Antibody Fv design against a bacterial MoaD/ThiS family protein

Target, a MoaD/ThiS family protein from Bacteria: MRVTTKLFAVLRQGRSDIDALDLPEGATVGDIVTKLGIPGNEVTLIFVNGRRADRATRLADGDSVALFPPVGGG

Starting Fv, numbered sequentially along each chain: VH: QVQLQQSGAELVRPGTSVKVSCKASGYTFTYDMAQWIKQRPGQGLEWIGVIIPIIGDTDYNANFKGKATLTADKSSSIVYMQLSSLTSDDSAVYFCARLDLESDFLIDYWGQGTTLTVSS VL: DVVMTQTPLSLPVSLGDQASISCSSSQSLLLLGASAQRHWYLQKPGQSPKLLIYKVSNRFSGVPDRFSGSGSGTYFTLKISRVEAEDLGVYFCSQQFFDIFTFGGGTKLEIK

Computed backbone of the complex, before any changes:
């Protein structure tokens, strides 16, 4: 299956802002985080198709996944 | 009530810069996003860009890179758009709008608009 | 870049008429695009735009049921079953991809 990702703020460093990924059927958001080499503690907010999600959320073909970093103190 | 209040109308000369403000009240910016949209007289809507005030992240329509600069003062819940090197093509109404992450990334509130007139 | 083509540009009607407005995207929604979302906005005279229909067919809060949306692929349509005076204004379609928006050129709904 194919999904599209958008990385926000510091998560883009060393990576593409928007990317299309081919994933095995049954893959989760956590599999994206691993595939992109993002440390798990660096992703705080996750949206799948505009709705709040988590790393355990299963993906379907054509899904959009937005990944946000932790909110830095001030 | 959620409100977005924009700064007043501007009449400026070509080649100058202008800074438009948008103040949010009735909510505190978190990961909510501020959008900016241009509407020339009798024309459609043109997306300019977005800022996430809490982290300062921005994204721009390619047509506005180098023209528009988005900034925020998160302590006062104000976002700004600066337009540089003004020409008559920049004469328009400019809207700020809220992108609500909790409502499917929808634009659900719009400011009242700021009219910019670039005249020699 | 995505271009949204909206037709017609002007739609004169009599009150009580049906109205239909179409929008197409230059880019396949299935490529980007199963992820891209499609919306309709109404701008009444002297007002800011307001969300009317989101995700092709969902009416936003407070929108009368005489408004309906439909479509598939790159083509989508807004219909008004019986036009009322409060429906007059300019209608904009949009395509949204994450936090990025593209708008159509607008359709002015006006009394003939």
């Amino acid at each position: 299956m194919r999904v599209t990702t958008k990385l926000f703020a510091v998560l883009r460093q060393g990576r593409s802002d928007i990317d299309a990924l081919d994933l095995p059927e049954g893959a989760t958001v956590g599999d994206i985080v691993t595939k992109l080499g993002i440390p798990g503690n660096e992703v705080t907010l996750i949206f799948v198709n505009g709705r709040r999600a988590d790393r355990a959320t299963r993906l379907a073909d054509g899904d959009s996944v937005a990944l946000f970093p932790p909110v830095g103190g001030g | 009530q959620v409100q977005l209040q924009q700064s007043g109308a501007e009449l400026v000369r070509p080649g100058t810069s202008v800074k438009v403000s948008c103040k949010a009240s009735g909510y505190t910016f978190t990961y909510d996003m501020a959008q900016w949209i241009k509407q020339r007289p009798g024309q459609g809507l043109e997306w300019i860009g977005v800022i996430i005030p809490i982290i300062g992240d921005t994204d721009y329509n390619a047509n506005f890179k180098g023209k528009a600069t988005l900034t925020a003062d998160k302590s006062s819940s104000i976002v700004y758009m600066q337009l540089s090197s003004l020409t008559s093509d920049d004469s328009a109404v400019y809207f700020c709008a809220r992108l609500d992450l909790e409502s499917d990334f929808l634009i659900d509130y719009w400011g009242q608009g700021t009219t910019l007139t670039v005249s020699s | 870049d995505v271009v949204m083509t909206q037709t017609p540009l002007s739609l004169p009607v009599s009150l009580g008429d049906q109205a239909s407005i179409s929008c197409s995207s230059s880019q396949s929604l299935l490529l980007l695009g199963a992820s891209a979302q499609r919306h309709w906005y109404l701008q009444k005279p002297g007002q800011s735009p307001k969300l009317l229909i989101y995700k092709v067919s969902n009416r936003f809060s407070g929108v009368p049921d005489r408004f309906s949306g439909s479509g598939s692929g790159t083509y989508f349509t807004l219909k008004i079953s019986r036009v009322e005076a409060e429906d007059l204004g300019v209608y904009f379609c949009s395509q949204q991809f994450f936090d990025i928006f593209t708008f159509g050129g607008g359709t002015k709904l006006e009394i003939k």

Every structure and binding outcome here is a prediction from a computed model, not a measurement.

Step 1. The mutation is VH Ser103Gly, in CDR-H3, where the serine has no lasting contact with the target. It is expected to improve binding over the starting design, and the variant becomes the reference, the design on which the next mutation is made. Gly103 only grazes target Phe47, but VH Leu101 gains target Leu45 and VL Lys55 hydrogen-bonds to the backbone of target Gly50, while VH Tyr31 and Ile52 lose some packing. Glycine probably helps indirectly, by letting the loop settle differently.

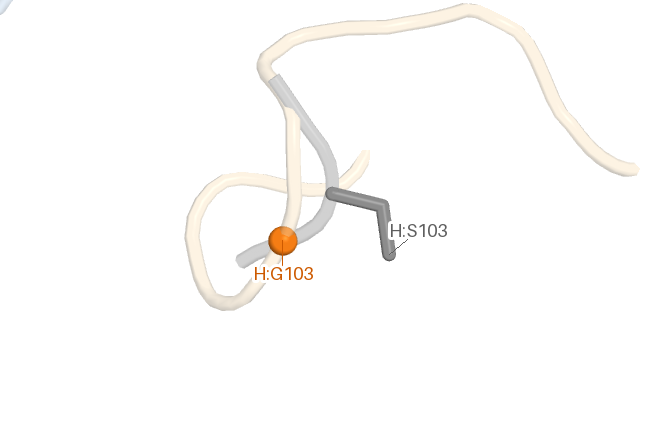
VH Ser103Gly, with the old residue in gray and the new in orange; target residues, blue in close-ups, are too distant to appear here. Only one of the repeated predictions is pictured each time, with dashes for its possible hydrogen bonds; the discussion ignores those that don't recur across predictions.

Step 2. VL Leu29Asn, Ser35Leu and Gln37Lys alter CDR-L1. Leu29 has no persistent contact, while Ser35 and Gln37 hydrogen-bond to the target backbone at Gly62 and Asn49, respectively. Given these mutations, the variant is expected to fall short of the reference in binding the target. The pose shifts: Leu35 rests against target Arg2 and Thr4, Lys37 skims target Gly62 and Ser64, and Asn29 remains unengaged. Losing both hydrogen bonds may contribute, though the mutations cannot be judged separately.

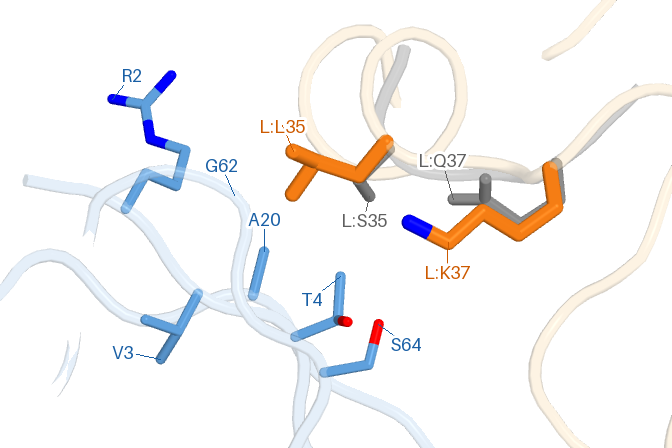
VL Ser35Leu and Gln37Lys, with target Arg2, Thr4, Gly62 and Ser64.

Step 3. VH Tyr31Pro and Leu101Phe come with VL Leu32Gln. Tyr31, in CDR-H1, touches target Gly73, and Leu32 touches target Thr4. Leu101 lies against target Leu45, Phe47 and Phe68, with its backbone bonded to target Arg52. Owing to these mutations, the complex is predicted to weaken, and the reference stands. Phe101 covers the same hydrophobic patch without the hydrogen bond, Pro31 has no stable partner, and Gln32 only brushes target Arg2 and Thr4. The larger ring apparently does not repay these losses.

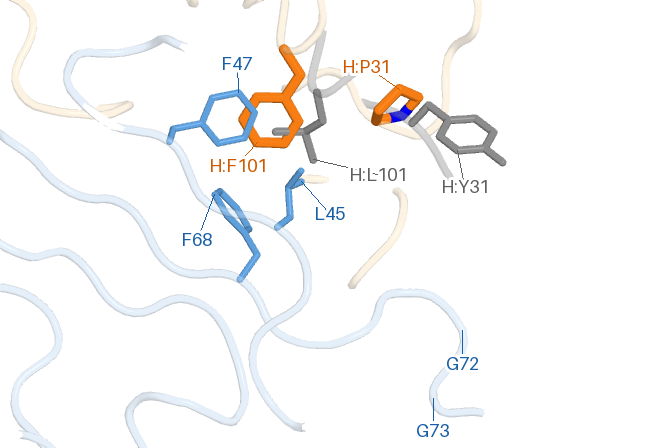
VH Leu101Phe and Tyr31Pro, with target Leu45, Phe47, Phe68 and Gly73.

Step 4. VH Asp59Arg is combined with VL Ser35His and Asp99Phe. The aspartates, in CDR-H2 and CDR-L3, both form salt bridges with target Lys6. Asp59 also lies near target Asp17, Asp99 touches target Phe8, and Ser35 bonds to target Gly62. The set is expected to weaken binding greatly and is dropped. The model yields no reliable pose, so new contacts cannot be read. A plausible cause is that target Lys6 loses both acidic partners, one of them to a like charge.

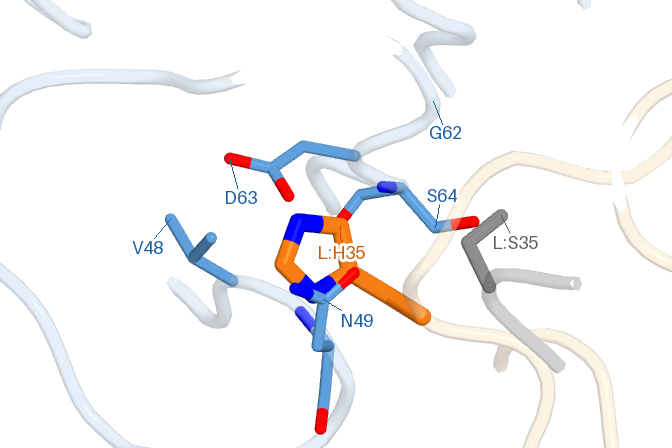
VL Ser35His laid onto the reference pose, with target Asn49, Gly62, Asp63 and Ser64.

Step 5. The mutations are VH Ile55Tyr, VH Phe105Met and VL Gln37Leu. Ile55, in CDR-H2, touches target Ala9; Phe105, in CDR-H3, meets target Phe47, Gly50 and Phe68; Gln37 bonds to target Asn49. With these changes, the variant is expected to surpass the reference in binding, and it takes over that role. Tyr55 keeps target Ala9, reaches Pro69 and Val71, and hydrogen-bonds to the Pro69 backbone. Met105 retains target Phe47, Leu37 leans on target Asn49, and VH Tyr31 and Ile52 regain packing. Tyrosine's ring and hydroxyl seem well suited to this target loop, although its share of the gain is not isolated.

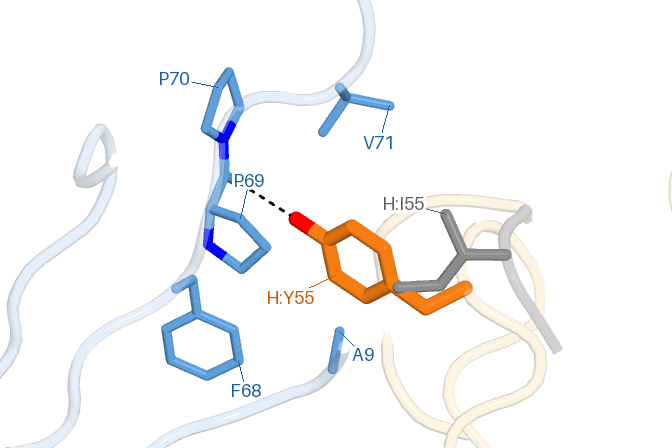
VH Ile55Tyr, with target Ala9, Phe68, Pro69 and Val71.

Step 6. VH Tyr55Ile, Gly103Ser and Met105Phe restore the starting VH while keeping VL Leu37. Tyr55 holds target Ala9, Pro69 and Val71, and Met105 touches target Phe47, which Gly103 grazes. Owing to these reversions, the modelled complex weakens sharply, and they are discarded. Ile55 contacts target Ala9 and Phe68 without a hydrogen bond, Phe105 meets only target Gly50, and Ser103 is unengaged. VH Met33 also loses target Phe8 and Phe68. The three VH residues thus appear to matter as a group, since VL Leu37 alone does not sustain the gain.

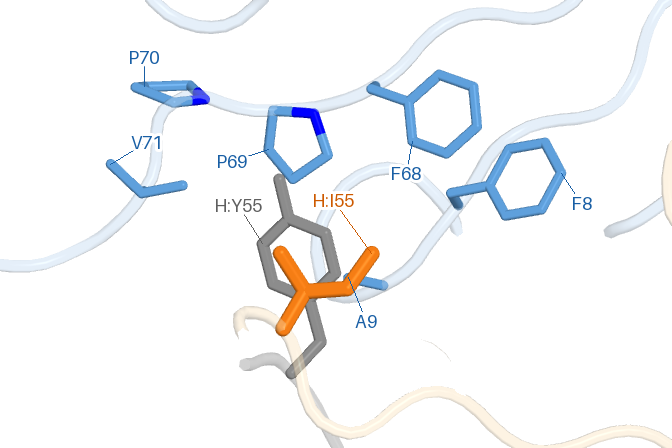
VH Tyr55Ile, with target Phe8, Ala9, Phe68, Pro69 and Val71.

Step 7. VH Tyr31Ile and Asp57Gln accompany VL Ser35Tyr. Tyr31 touches target Val71, Asp57 bonds to the backbone of target Ala9 and pairs with target Arg12, and the Ser35 backbone bonds to target Gly62 and Ser64. The mutations are expected to leave binding about as it is, so the reference stays. Ile31 loses contact, and Gln57 keeps the Ala9 bond while trading the salt bridge for packing. Tyr35 keeps the backbone bond to Gly62 and rests against it. The surviving bonds to the target backbone may explain the tolerance.

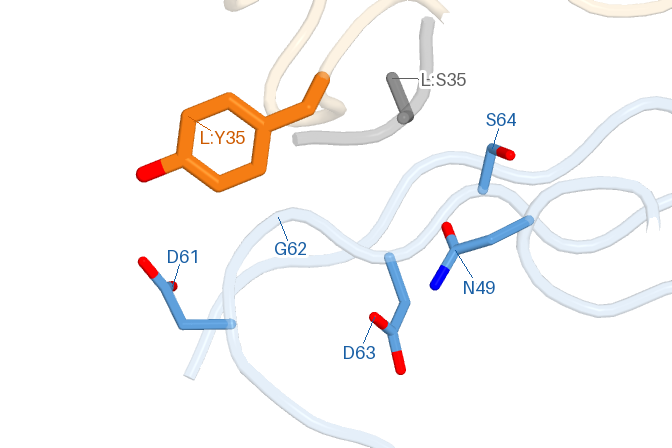
VL Ser35Tyr, with target Asn49, Gly62 and Ser64.

Step 8. VH Ile54Val and VL Ala34Gly each remove one carbon. Ile54 contacts target Val71, and Ala34 just reaches target Gly62. Given this pair, the variant is expected to bind better than the reference, and both mutations carry forward. Val54 keeps its contact, while the backbones of VL Gly34 and Leu32 now hydrogen-bond to target Thr4. Leu32 also settles against target Ile18 and Asp19. The gains cluster in CDR-L1, suggesting that glycine lets this loop fit the target's strands, though neither mutation is tested alone.

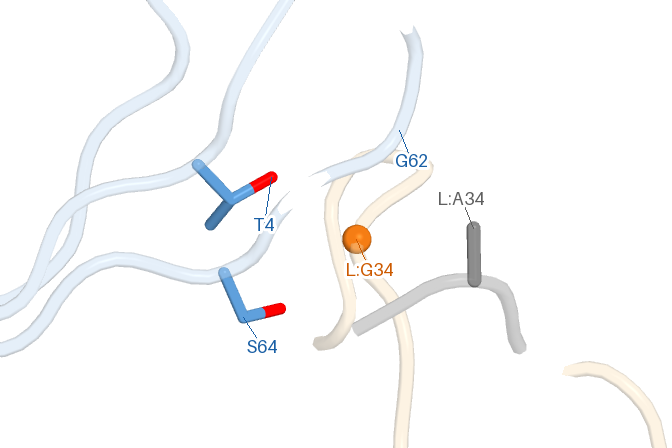
VL Ala34Gly, with target Thr4, Gly62 and Ser64.

Step 9. VH Thr58Val replaces a hydroxyl with a methyl at a CDR-H2 position that only brushes target Arg12. With this mutation, the complex is predicted to hold much as before, and the reference is retained. Val58 is equally peripheral, and VH Asp59 loses a salt bridge to target Arg12. Neither the hydroxyl nor that bridge seems to contribute much.

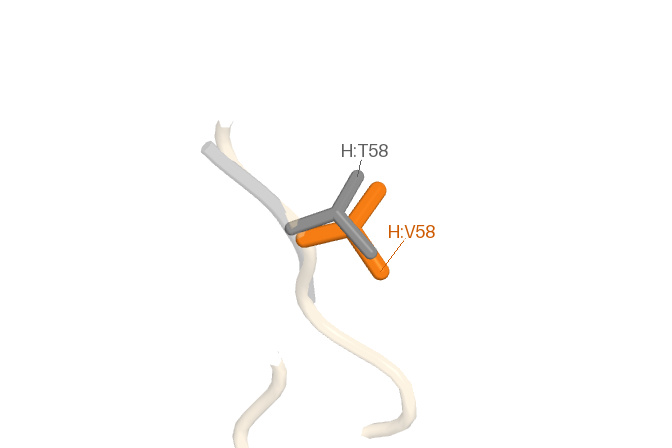
VH Thr58Val, with no target residue near enough to be drawn.

Step 10. VH Leu101Ile is paired with VL Asp99Ile. Leu101 covers target Leu45, Phe47 and Phe68, while Asp99 pairs with target Lys6 and touches Phe8. The mutations are expected to weaken binding substantially and are not kept. Ile101 loses target Leu45, and Ile99 still meets target Phe8 but cannot form the salt bridge. VL Phe97 also leaves target Thr4. As in step 4, a large loss accompanies removal of Asp99, which points to its charge without proving the case.

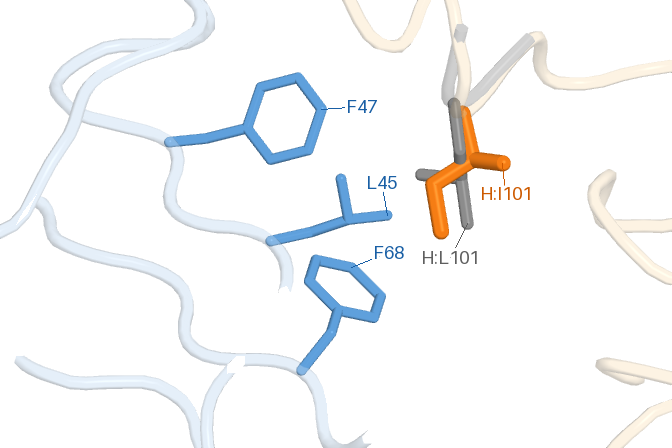
VH Leu101Ile, with target Leu45, Phe47 and Phe68.

Step 11. VH Val54Tyr and Asp104Glu join VL Phe98Tyr. Val54 touches target Val71, and Asp104 skims target Gly50 and Arg51. Phe98, in CDR-L3, spans two target strands, Thr4 to Lys6 and Ser64 to Ala66. Given these mutations, the variant is expected to fall far short of the reference in binding. Tyr98 keeps only target Lys6, Ser64 and Ala66, Tyr54 disengages, and Glu104 stays marginal. CDR-L1 loses much of what it gained in step 8. The added hydroxyl at VL 98 may fit poorly against the strands, and bulk at VH 54 may also cost.

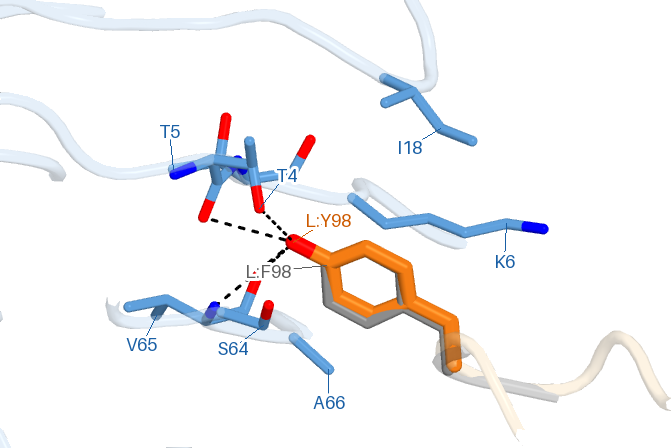
VL Phe98Tyr, with target Thr4 to Lys6, Ile18 and Ser64 to Ala66.

Step 12. VH Leu101Ser alone changes the residue lying on target Leu45, Phe47 and Phe68. Owing to this mutation, the complex is predicted to weaken, so leucine stays. Ser101 makes only glancing contact with target Phe47 and Arg52, and VL Leu32 and Leu37 lose packing. A new salt bridge between VH Asp104 and target Arg51 does not make up the difference. Serine is probably too small and polar to cover this hydrophobic patch.

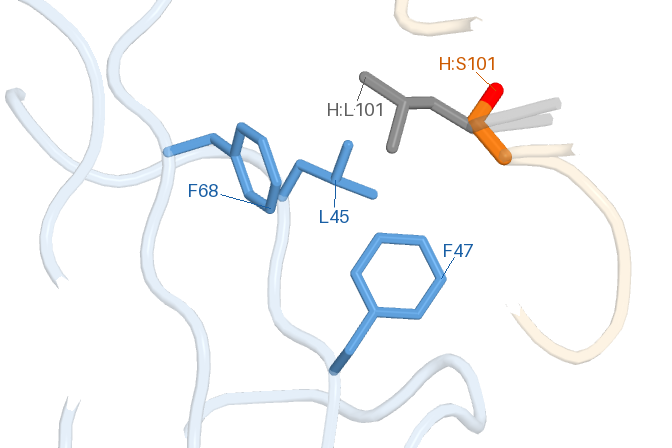
VH Leu101Ser, with target Leu45, Phe47 and Phe68.

Step 13. VH Thr58Asp comes with VL Phe98Leu. Thr58 scarcely reaches target Arg12, whereas Phe98 lies across the target strands bearing Thr4 and Ser64. The pair is expected to weaken binding greatly and is set aside. Asp58 finds no stable partner, and Leu98 loses target Thr4, Thr5 and Val65, just as tyrosine does. VL Leu32 and Phe97 also shed contacts. The repeated pattern suggests that the site prefers a flat, nonpolar ring, though the new charge at VH 58 may contribute.

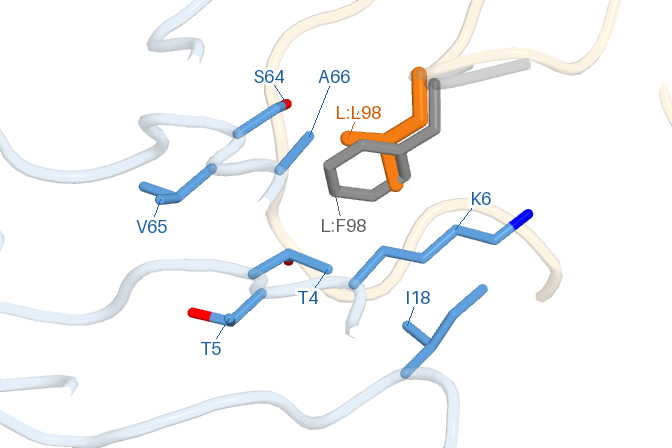
VL Phe98Leu, with target Thr4 to Lys6, Ile18 and Ser64 to Ala66.

Step 14. The mutations are VH Leu101Thr and VL Ser35Asn. Leu101 contacts target Leu45, Phe47 and Phe68, and Ser35 hydrogen-bonds to target Gly62 and Ser64. Given both, the variant is expected to roughly equal the reference in binding, and it is not adopted. Thr101 holds only target Phe47, and VL Lys55 loses its bond to target Gly50. Asn35 preserves the serine's bonds and adds one to target Asn49. That bond may offset the lost packing, or threonine may simply be adequate here.

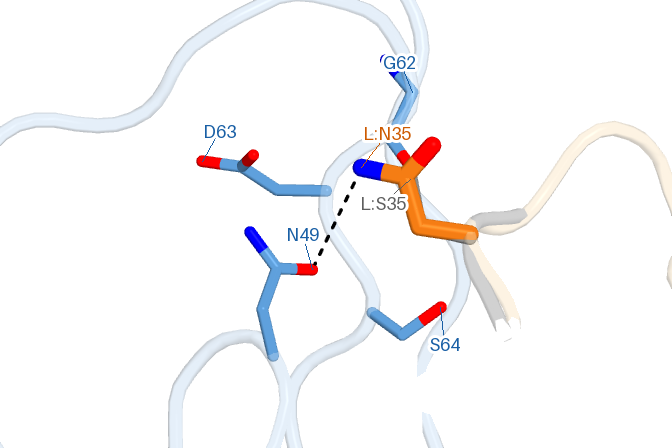
VL Ser35Asn, with target Asn49, Gly62, Asp63 and Ser64.

Step 15. VH Met33Gln and VL Ile100Gln introduce amides into CDR-H1 and CDR-L3. Met33 sits against target Phe8 and Phe68, and Ile100 lightly touches target Lys6 and Ile18. Owing to these mutations, the modelled complex weakens, and the reference is unchanged. Both glutamines only graze those same partners, while VH Leu101 loses target Leu45 and VL Phe97 loses target Thr4. A polar amide likely suits the aromatic rings less well than methionine, although the two effects are not separated.

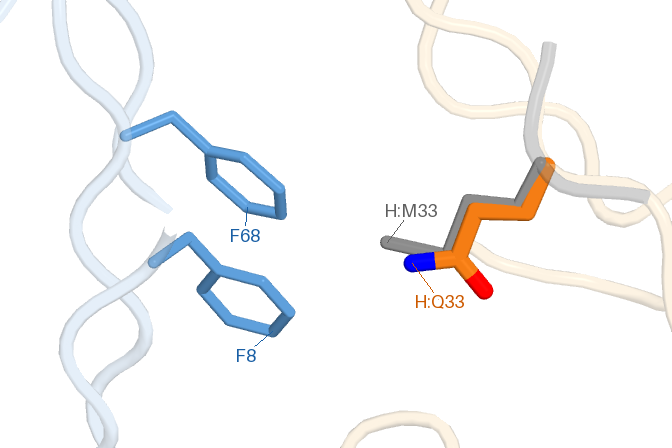
VH Met33Gln, with target Phe8 and Phe68.

The best design overall is the reference from step 8, carrying VH Ile54Val, Ile55Tyr, Ser103Gly and Phe105Met with VL Ala34Gly and Gln37Leu. It is predicted to bind far better than the starting Fv, and its interface is modelled with confidence.

Final Fv: VH: QVQLQQSGAELVRPGTSVKVSCKASGYTFTYDMAQWIKQRPGQGLEWIGVIIPVYGDTDYNANFKGKATLTADKSSSIVYMQLSSLTSDDSAVYFCARLDLEGDMLIDYWGQGTTLTVSS VL: DVVMTQTPLSLPVSLGDQASISCSSSQSLLLLGGSALRHWYLQKPGQSPKLLIYKVSNRFSGVPDRFSGSGSGTYFTLKISRVEAEDLGVYFCSQQFFDIFTFGGGTKLEIK

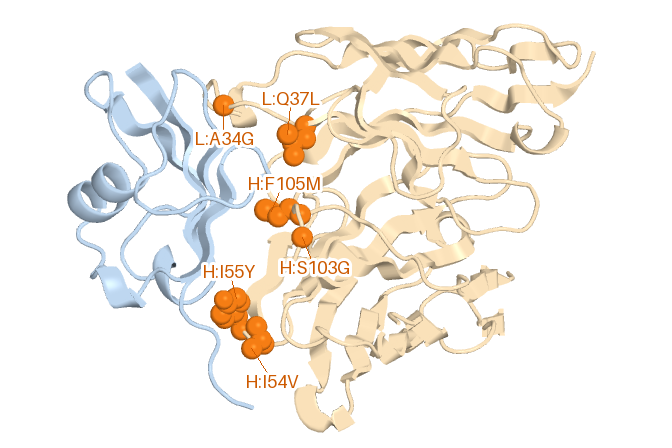
The whole final complex, with the target in pale blue, the binder in pale orange and the side chains that differ from the start as orange spheres.

Against this target, the predictions favor nonpolar cover for the exposed strands. That means phenylalanine at VL 98 across target Thr4 to Lys6 and Ser64 to Ala66, leucine at VH 101 on target Leu45, Phe47 and Phe68, and methionine at VH 33 on target Phe8 and Phe68. Beside these, they favor aspartates at VL 99 and probably VH 59, facing target Lys6.

The favored combinations also place tyrosine at VH 55 by target Pro69, a compact aliphatic residue at VH 54 on target Val71, methionine at VH 105 and leucine at VL 37. Glycines at VH 103 and VL 34 appear to help their neighbors fit. VL 35 accepts serine, asparagine or tyrosine in variants that keep its hydrogen bond to target Gly62.

The predictions disfavor serine at VH 101, although threonine is tolerated there alongside VL Asn35. On the less direct evidence of combined mutations, they also disfavor removing the acids around target Lys6, replacing VL Phe98 even with tyrosine or leucine, and making VH 33 polar.